# Editing an antibody against 5-hydroxyisourate hydrolase

The target, 5-hydroxyisourate hydrolase from an unclassified Pseudoalteromonas: MSKSPITTHILDTSTGKPAANVAVKLFKLTNNEWVQLTQGKTDSDGRITDWLNTEVEFATYKLVFDLDSYYQNQPTPAFYPEAQITFRLQDTKHHHIPLLLSPFGYSTYRGS

The starting antibody Fv: VH: EVQLVQSGAEVKKPGESLKISCKGSGYDFKYHAMHWVRQAPGQRLEWMGSILYYFDLTAYNQKFKDRFVFSLDTSVSTAYLQISSLKAEDTAVYYCARGLNLKMDYWGQGTTVTVSS VL: DIQMTQSPSSVSASVGDRVTITCSASQGIGIALNWYQQKPGKAPKLLIYHASTLQSGVPSRFSGSGSGTDFTLTISSLQPEDFATYYCQYQLLMIATFGGGTKLEIK

Structure prediction before any mutation:
């Protein structure tokens, strides 16, 4: 298996560079509780592509990004210590969950 | 130093197609949105859309979504604007511009397109 | 969906004059507004970004102010080389909207 069913990647649009070495945790909502499935750090291209090798269920998931350590190495102080993205899996395709860091906040979108 | 170099002027007839290139250098091409901006003779700047390799994103101004296609070739750091079924109203200068930090800090020199019979 | 309205559409002024150009957004945009200068036959040049930050290499006689919906570009002492058209612009990562432009003519 060349990549996980859930992946993420982070671009810092204020610098035009990927956000490397950002800690990220993946959770699944089970019986009204968040259960951590895995964790990892973004690589030099700002990606996590290989941190979960099991099949995924049609459920609600959450990514939690640790932004504190990233911003402490940047000129701009961190306002958001973390970012969270909650999403549903509704098919068996690979899901790429992007995070865009910008001067005015953070955002995401549905890619594929 | 950052540079955007566009392909040369084009003279075309209605109904033809063309493809404008914009080659970027001096920066990491894959991580910046490339914007396309049109300016008809004597008219205002008009944003056409943008494309960003890193997230596989393309956005079009609604006015331009049908006959205008943006593409990239990251192996040569080049963005392309393809215009099909050319009309006289497509006569304009077409610019590419690099996005960084929510601004367009570097611009290509522009490509003049003339559509006439 | 956000529209940018510039005024005036043109202005004539003398060398040494103070010139002010305004730009209004149809909705609040915080400080997400940039100013560009375009001389005839040339590509636009970034002057000011994020409402008031001067781009590197731009003369200090240019300044920008405002937030929310109302913004201004000021040239404190007009020089002969400032004859150009000026555009305001709202921009996000993937989308942008330009104002209609203000043509500055020197008397």
């Amino acid at each position: 298996m060349s990549k996980s069913p859930i992946t993420t990647h982070i671009l810092d649009t204020s610098t035009g560079k990927p956000a490397a070495n950002v800690a990220v945790k993946l959770f699944k909502l089970t019986n009204n509780e968040w259960v951590q499935l895995t964790q990892g750090k973004t690589d030099s291209d700002g990606r996590i592509t290989d941190w979960l090798n099991t099949e995924v269920e049609f459920a609600t998931y959450k990514l939690v990004f640790d932004l504190d350590s990233y911003y402490q190495n940047q000129p701009t102080p961190a306002f958001y210590p973390e970012a969270q993205i909650t999403f549903r899996l509704q098919d068996t395709k690979h899901h790429h969950i992007p995070l865009l860091l910008s001067p005015f906040g953070y955002s995401t979108y549905r890619g594929s | 130093e950052v540079q955007l170099v566009q392909s040369g002027a084009e003279v075309k007839k209605p109904g033809e197609s063309l493809k404008i290139s914009c080659k970027g250098s001096g920066y990491d091409f894959k991580y910046h949105a490339m914007h396309w901006v049109r300016q008809a003779p004597g008219q205002r700047l008009e944003w056409m859309g943008s494309i960003l390799y890193y997230f596989d994103l393309t956005a079009y101004n609604q006015k331009f979504k049908d006959r205008f296609v943006f593409s990239l070739d990251t192996s040569v750091s080049t963005a392309y604007l393809q215009i099909s079924s050319l009309k006289a109203e497509d006569t304009a200068v077409y610019y590419c511009a690099r996005g960084l930090n929510l601004k367009m800090d570097y611009w290509g020199q522009g490509t003049t397109v003339t559509v006439s019979s | 969906d956000i529209q940018m309205t510039q005024s005036p559409s043109s202005v004539s002024a003398s060398v040494g004059d103070r010139v002010t150009i305004t730009c209004s957004a149809s909705q609040g945009i915080g400080i997400a507004l940039n100013w560009y200068q375009q001389k005839p036959g040339k590509a636009p040049k970034l002057l000011i970004y994020h409402a008031s930050t001067l781009q590197s290499g731009v003369p200090s006689r240019f300044s920008g102010s405002g937030s929310g919906t109302d913004f201004t570009l000021t040239i404190s002492s007009l020089q002969p080389e400032d004859f150009a058209t000026y555009y305001c612009q709202y921009q996000l990562l993937m989308i942008a909207t330009f104002g209609g432009g203000t043509k500055l003519e020197i008397k």

The site spans target strands carrying His9, Leu11, Pro18 and Leu100, and loops carrying Thr13, Asp45, Phe104 and Tyr109. Antibody residues are marked HC (heavy chain) or LC (light chain) and numbered sequentially along each chain; unmarked residues belong to the target.

At the start, HC Tyr31 and HC Tyr54 lie against Leu11 and Pro18, with HC Phe55 nearby. The third HC loop runs past Thr13, Ser14 and Thr15, while the LC meets Phe104 and Leu100. All structures and outcomes here are computed, and none has been checked by experiment.

## The heavy-chain loops and their neighbours

The first mutant changes HC tyrosine 31 to tryptophan, HC phenylalanine 55 to serine and HC leucine 57 to isoleucine. It ranks far worse than the start, and the antibody cannot be placed reliably. HC Tyr31 hydrogen-bonds to Asp45, while HC Phe55 covers His9, Leu11, Pro98, Leu100 and Tyr109. Tryptophan lacks the hydroxyl and serine offers little nonpolar surface, so either could be costly.

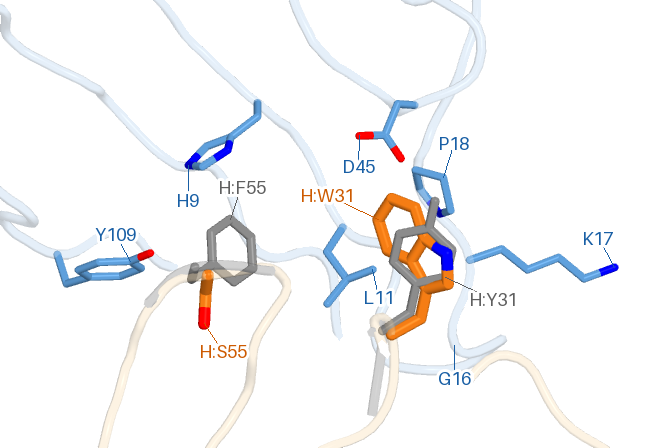
HC tyrosine 31 to tryptophan and phenylalanine 55 to serine, laid onto the earlier pose near Leu11 and Asp45, with old side chains gray, new ones orange and target residues blue. Each close-up shows one of several predicted models, with close polar atoms joined by dashes; only those that persist from model to model count as bonds in the text.

With HC leucine 52 to valine, HC phenylalanine 55 to tyrosine and HC leucine 100 to valine, the modelled interface deteriorates sharply. No dependable arrangement emerges. The valines shorten side chains that graze Leu11 and rest on Thr15, respectively. The tyrosine adds a hydroxyl in largely nonpolar surroundings, where it may lack a partner.

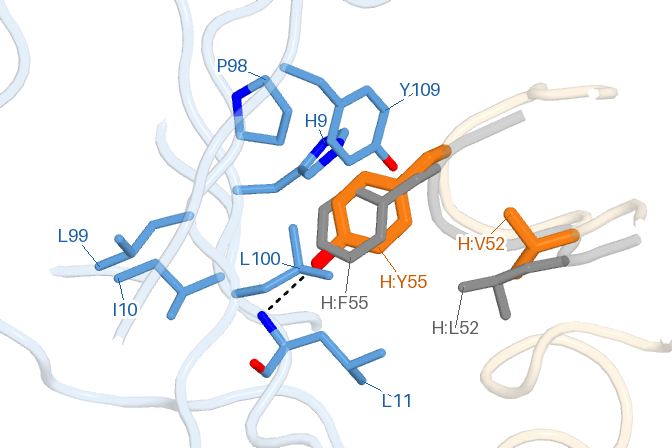
HC phenylalanine 55 to tyrosine and leucine 52 to valine, with Leu11, Pro98 and Leu100.

Combining HC phenylalanine 55 to methionine, HC leucine 102 to aspartate and HC lysine 103 to arginine also ranks far worse. HC Leu102 originally lies on Pro103 and Phe104, and HC Lys103 has no consistent partner. The mutant's placement is too uncertain to show which edit matters.

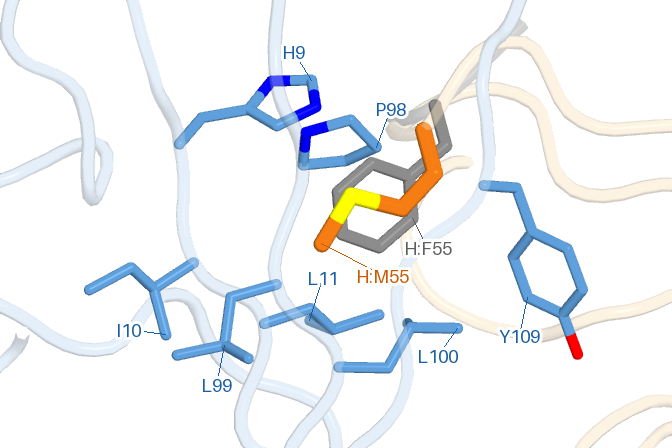
HC phenylalanine 55 to methionine, with His9, Leu11 and Leu100.

HC tyrosine 54 to lysine, LC alanine 32 to aspartate and LC leucine 93 to proline together rank much worse, leaving the binding geometry unresolved. Charges replace a ring beside Leu11 and a methyl group against Phe104, and shedding water around a charge is expensive. Proline may also distort the LC loop that meets Thr13 and Leu100.

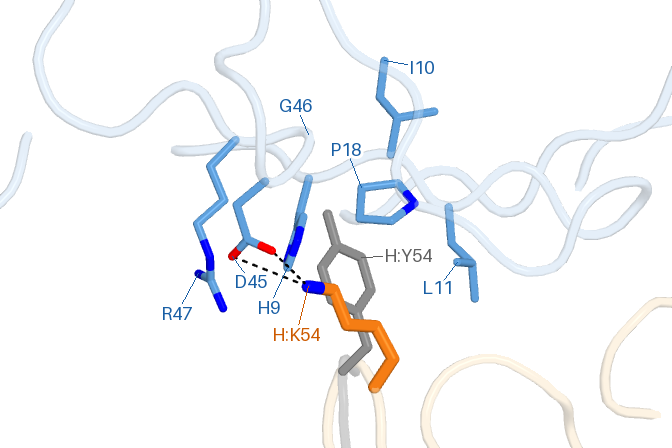
HC tyrosine 54 to lysine, with Ile10, Leu11 and Asp45.

Pairing HC phenylalanine 55 to tyrosine with HC asparagine 101 to threonine makes the modelled interface deteriorate severely. Again there is no trustworthy complex. HC Asn101 touches Ser14 and forms a backbone-to-backbone hydrogen bond with Thr13. Threonine has the same backbone atoms, but its branching could bend the loop differently; the added hydroxyl at HC 55 is also a suspect.

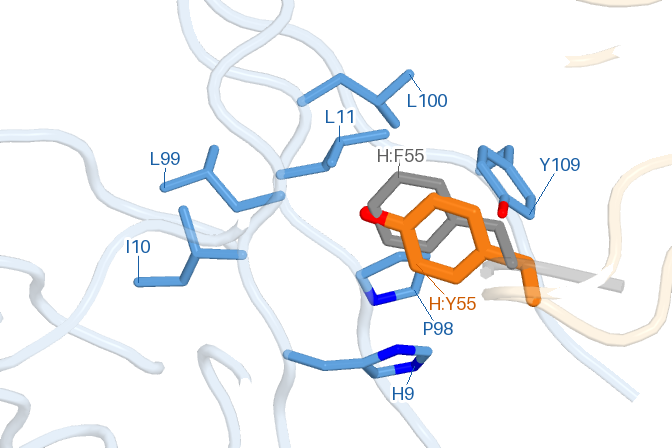
HC phenylalanine 55 to tyrosine, with Leu11, Leu100 and Tyr109.

The next mutant carries HC histidine 32 to glutamine and HC leucine 102 to aspartate. It ranks better and becomes the running best. HC Gln32 settles against Gly16, which the histidine only brushed. HC Asp102 trades nonpolar contact with Pro103 and Phe104 for a hydrogen bond to Ser102, a natural partner for a carboxylate.

Elsewhere, HC Leu52 closes on Leu11 and HC Phe55 reaches Ile10 and Leu99, while HC Leu100 loosens from Thr15 and LC Leu93 from Thr13. Neither edit can take sole credit, but the aspartate, seen earlier in a poor mutant, is evidently acceptable in this company.

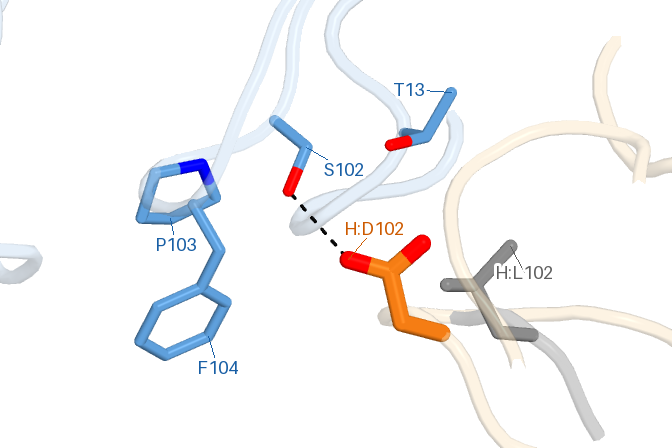
HC leucine 102 to aspartate, with Ser102, Pro103 and Phe104.

## Around Phe104 and Leu11

HC leucine 57 to alanine, LC leucine 92 to glycine and LC leucine 93 to isoleucine rank far worse than the running best. HC Ala57 still touches Tyr109, but LC Gly92 gives up Phe104. LC Ile93 keeps Leu100 and Ser107 while exchanging Ser102 and Tyr106 for Tyr109. The antibody shifts, losing contacts at Gly16, Leu11 and Ile10 and gaining others at Arg47 and Leu100. A side chain at LC 92 may help hold it in register.

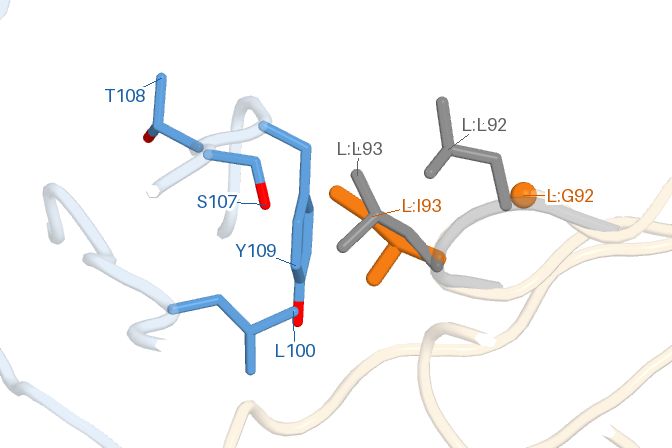
LC leucine 93 to isoleucine and leucine 92 to glycine, with the old binder laid onto the new pose near Leu100, Ser107 and Tyr109.

The modelled interface deteriorates greatly with HC tyrosine 31 to phenylalanine, HC leucine 52 to lysine and LC leucine 92 to tyrosine. The prediction settles on no clear orientation. Plausible costs include removing the hydroxyl that bonds to Asp45, bringing a charge against Leu11 and crowding Phe104 with a polar-tipped ring.

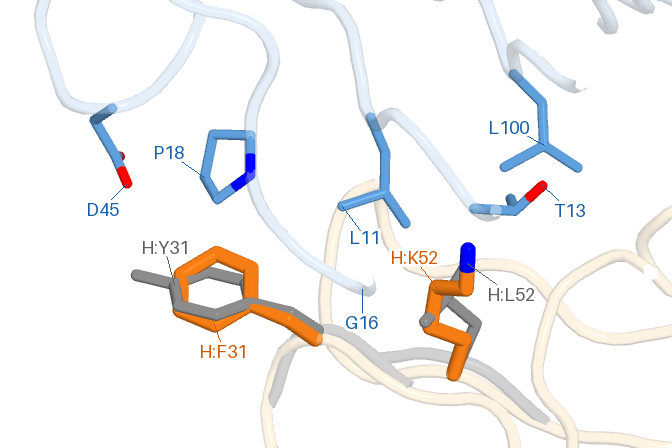
HC tyrosine 31 to phenylalanine and leucine 52 to lysine, laid onto the earlier pose near Leu11, Pro18 and Asp45.

A mutant with HC leucine 100 to phenylalanine, HC aspartate 102 to alanine and LC histidine 50 to threonine ranks far worse too. Its contacts cannot be read reliably. HC Leu100 only skims the stretch from Thr13 to Gly16, but alanine cannot keep the side-chain bond to Ser102, and threonine may be too short to replace LC His50 against Phe104.

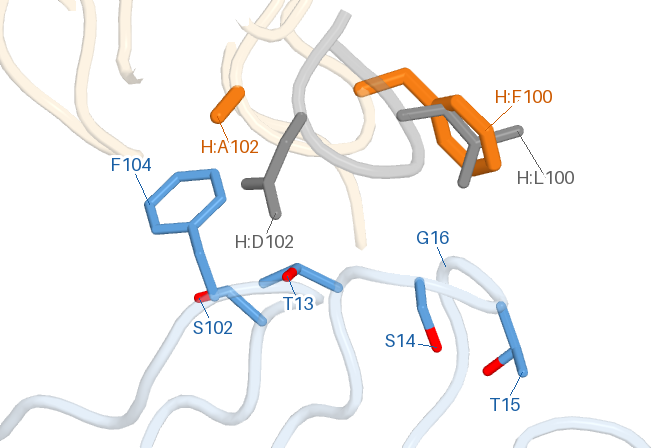
HC leucine 100 to phenylalanine and aspartate 102 to alanine, with Thr15, Ser102 and Phe104.

Changing HC tyrosine 31 to leucine, HC phenylalanine 55 to tyrosine and HC leucine 57 to tryptophan ranks much worse, without a convincing fit. Leucine cannot reproduce the bond to Asp45, and tryptophan adds bulk beside Tyr109. Every mutant with tyrosine at HC 55 has fared badly, which suggests a poor match, although that edit never appears alone.

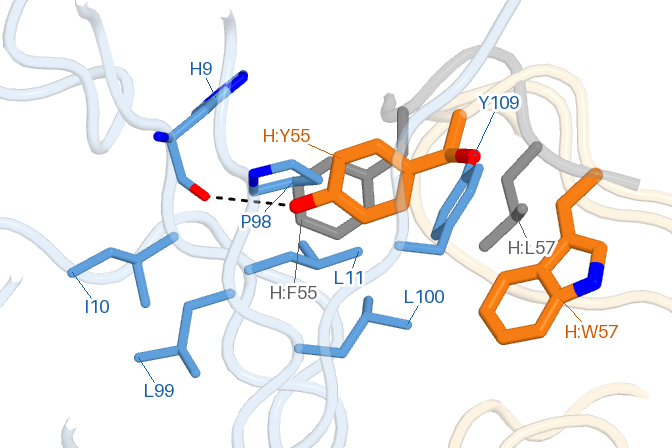
HC phenylalanine 55 to tyrosine and leucine 57 to tryptophan, with Leu11, Pro98 and Tyr109.

With LC glutamine 91 to histidine, LC leucine 92 to phenylalanine and LC leucine 93 to histidine, the modelled interface improves, and all three edits carry forward. LC 91 has no lasting target contact before or after. LC Phe92 extends the leucine's contact with Phe104 to Gly105 and Tyr106. LC His93 stays against Leu100 and Tyr106, reaches Leu101, and hydrogen-bonds to Thr13, Ser102 and Ser107.

Histidine seems suited to this mixed patch, offering a flat ring for packing and nitrogens for polar partners. The gain comes even though HC Asp102 loses its bond to Ser102 and HC Phe55 withdraws from Ile10 and Leu99.

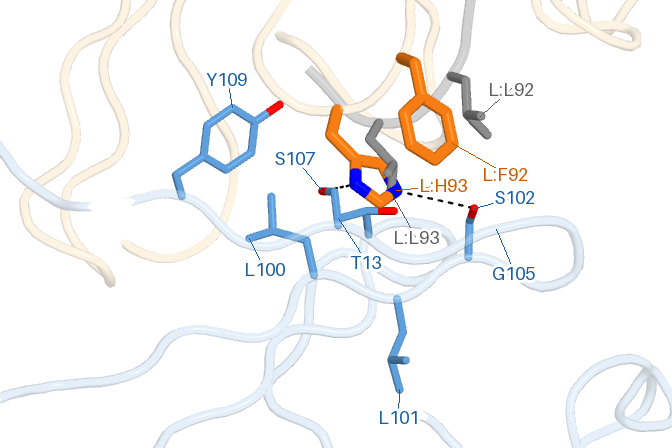
LC leucine 93 to histidine and leucine 92 to phenylalanine, with Thr13, Ser102, Gly105 and Ser107.

## The His9 strand and the Ser102 region

HC tyrosine 31 to phenylalanine, HC tyrosine 54 to proline and HC leucine 100 to phenylalanine rank worse than the new running best. HC Phe31 retains Leu11 and Pro18 but loses the bond to Asp45. HC Pro54 keeps His9 and a backbone bond to Arg47, while surrendering the tyrosine's packing on Ile10, Leu11 and Pro18 and its bonds to the Ile10, Asp45 and Gly46 backbones. New contacts, including HC Phe100 on Ser14 and Thr15, apparently do not compensate.

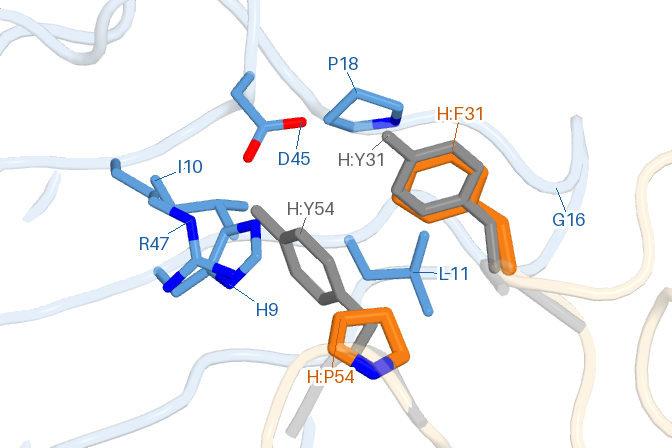
HC tyrosine 54 to proline and tyrosine 31 to phenylalanine, with His9, Leu11, Asp45 and Arg47.

HC phenylalanine 55 to methionine with HC leucine 57 to lysine ranks about the same, so the running best stands. Methionine covers the ring's partners, His9, Leu11, Pro98 and Leu100, and adds packing and a backbone bond at Tyr109. Lysine also rests on Tyr109, presumably through its hydrocarbon stem. HC Tyr54 loses its packing on Ile10, and LC Phe92 its contact with Phe104. HC 55 evidently need not be aromatic.

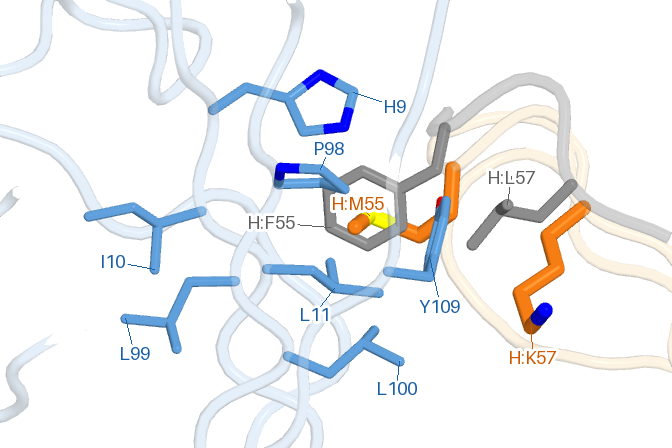
HC phenylalanine 55 to methionine and leucine 57 to lysine, with Leu11, Leu100 and Tyr109.

After HC aspartate 102 to tyrosine and LC phenylalanine 92 to tyrosine, the modelled interface deteriorates drastically. The antibody's position becomes uncertain. HC Asp102 only grazes Thr13, Ser102 and Phe104, yet a large ring may not fit there. Alternatively, the extra hydroxyl may disturb LC 92 against Phe104, Gly105 and Tyr106; the earlier mutant with this tyrosine also ranks poorly.

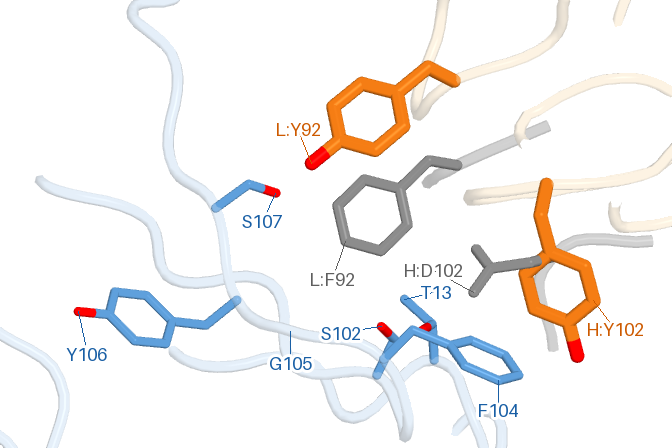
LC phenylalanine 92 to tyrosine and HC aspartate 102 to tyrosine, with Ser102, Phe104 and Tyr106.

The mutant combining HC aspartate 102 to leucine, LC histidine 93 to leucine and LC isoleucine 95 to proline ranks far worse and yields no credible complex. Restoring the starting leucines forfeits the histidine's bonds to Thr13, Ser102 and Ser107. Since the start accommodates both leucines, the proline also deserves suspicion: it replaces a contact with Tyr109 and constrains the loop.

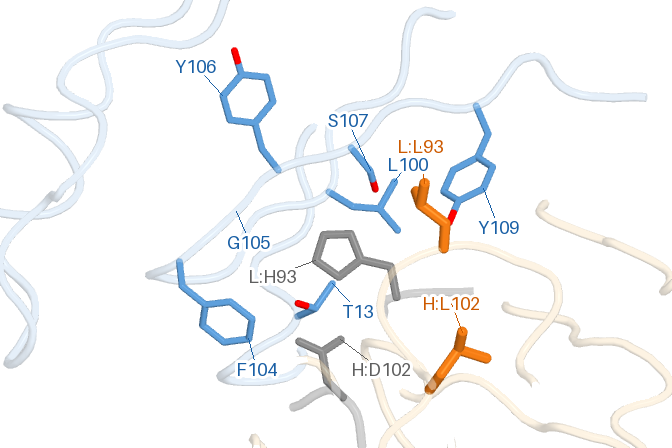
LC histidine 93 to leucine and HC aspartate 102 to leucine, laid onto the earlier pose near Thr13, Leu100 and Ser107.

HC tyrosine 54 to glutamine, HC leucine 100 to asparagine and HC asparagine 101 to serine likewise rank much worse, with no well-defined placement. Glutamine brings a polar group toward Ile10 and Leu11, and the other edits may unsettle the loop whose backbone pairs with Thr13. These effects cannot be separated.

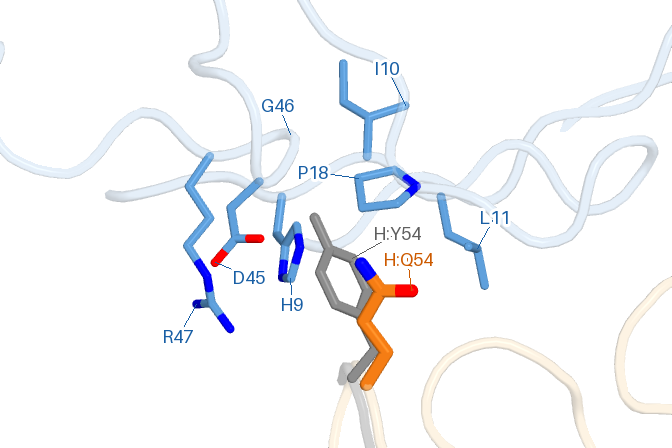
HC tyrosine 54 to glutamine, with Ile10, Leu11 and Asp45.

The modelled interface deteriorates with HC aspartate 28 to glutamate, HC leucine 57 to isoleucine and LC phenylalanine 92 to leucine. The longer acid loses a salt bridge to Lys17 and merely brushes Gly16. HC Ile57 keeps Tyr109, but LC Leu92 only skims Ser102, abandoning the ring's partners from Phe104 to Tyr106. HC Tyr31 also loses Leu11 and its bond to Asp45. These losses probably outweigh the restored bond between HC Asp102 and Ser102.

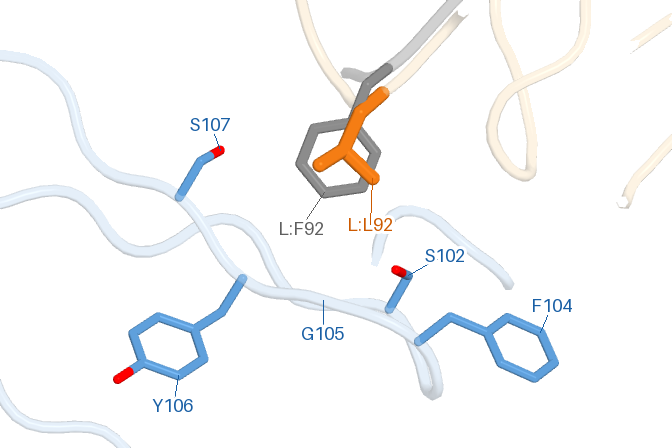
LC phenylalanine 92 to leucine, with Ser102, Phe104, Gly105 and Tyr106.

A mutant with HC tyrosine 54 to glycine, HC phenylalanine 55 to methionine and HC leucine 57 to lysine ranks better and becomes the running best. The methionine and lysine were neutral together on this same background, so the glycine makes the difference, at least in their company. HC Met55 covers His9, Leu11 and Leu100 and bonds through its backbone to Tyr109, where HC Lys57 also rests.

HC Gly54 gives up the tyrosine's extensive network, only grazing His9 and Arg47. However, HC Tyr31 now packs against and hydrogen-bonds to His9, and HC Asp56 bonds to Ser112. Glycine may supply room or backbone freedom that lysine, glutamine and proline cannot. A residue with many contacts can still be worth replacing.

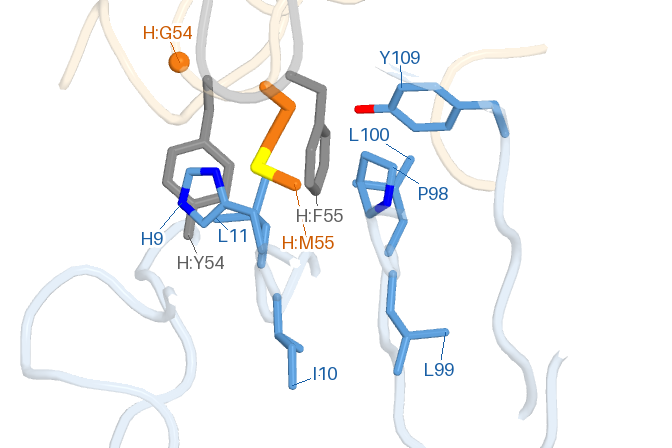
HC phenylalanine 55 to methionine and tyrosine 54 to glycine, with His9, Leu11, Leu100 and Tyr109.

## The whole interface

This last mutant is the best overall, ranking far better than the start with a confidently predicted interface. It carries HC Gln32, HC Gly54, HC Met55, HC Lys57 and HC Asp102, together with LC His91, LC Phe92 and LC His93.

Its sequence: VH: EVQLVQSGAEVKKPGESLKISCKGSGYDFKYQAMHWVRQAPGQRLEWMGSILYGMDKTAYNQKFKDRFVFSLDTSVSTAYLQISSLKAEDTAVYYCARGLNDKMDYWGQGTTVTVSS VL: DIQMTQSPSSVSASVGDRVTITCSASQGIGIALNWYQQKPGKAPKLLIYHASTLQSGVPSRFSGSGSGTDFTLTISSLQPEDFATYYCQYHFHMIATFGGGTKLEIK

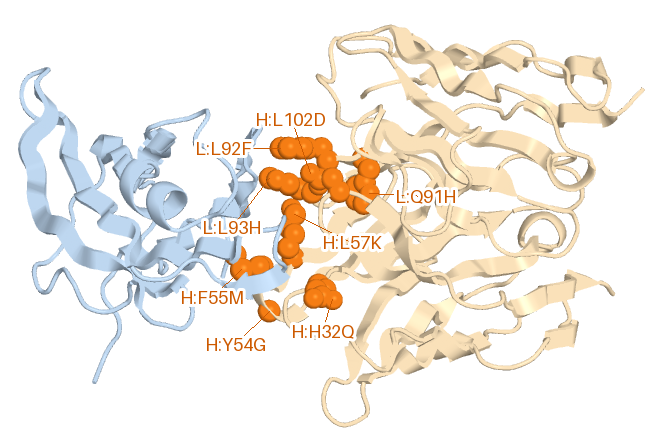
The whole final complex, with the target pale blue, the binder pale orange and side chains that differ from the start as orange spheres.

The predictions favor nonpolar cover over Leu11 and Leu100, with hydrogen bonds around it. On the HC, that means leucine at 52, methionine or phenylalanine at 55, and tyrosine at 31 to engage His9 and Asp45. Glycine is preferred at HC 54 alongside HC Met55 and HC Lys57. The lysine rests on Tyr109, HC Asp56 reaches Ser112, and HC Asn101 holds the backbone pairing with Thr13.

On the LC, they favor histidine at 50 against Phe104, phenylalanine at 92 along Phe104 to Tyr106, and histidine at 93 to bond with Thr13, Ser102 and Ser107. They lean against replacing HC Tyr31 or HC Asn101, placing tyrosine at HC 55 or LC 92, shrinking LC 92, putting lysine at HC 52 or HC 54, and introducing proline into the third LC loop. These cautions remain inferences, because each comes from mutants carrying several edits.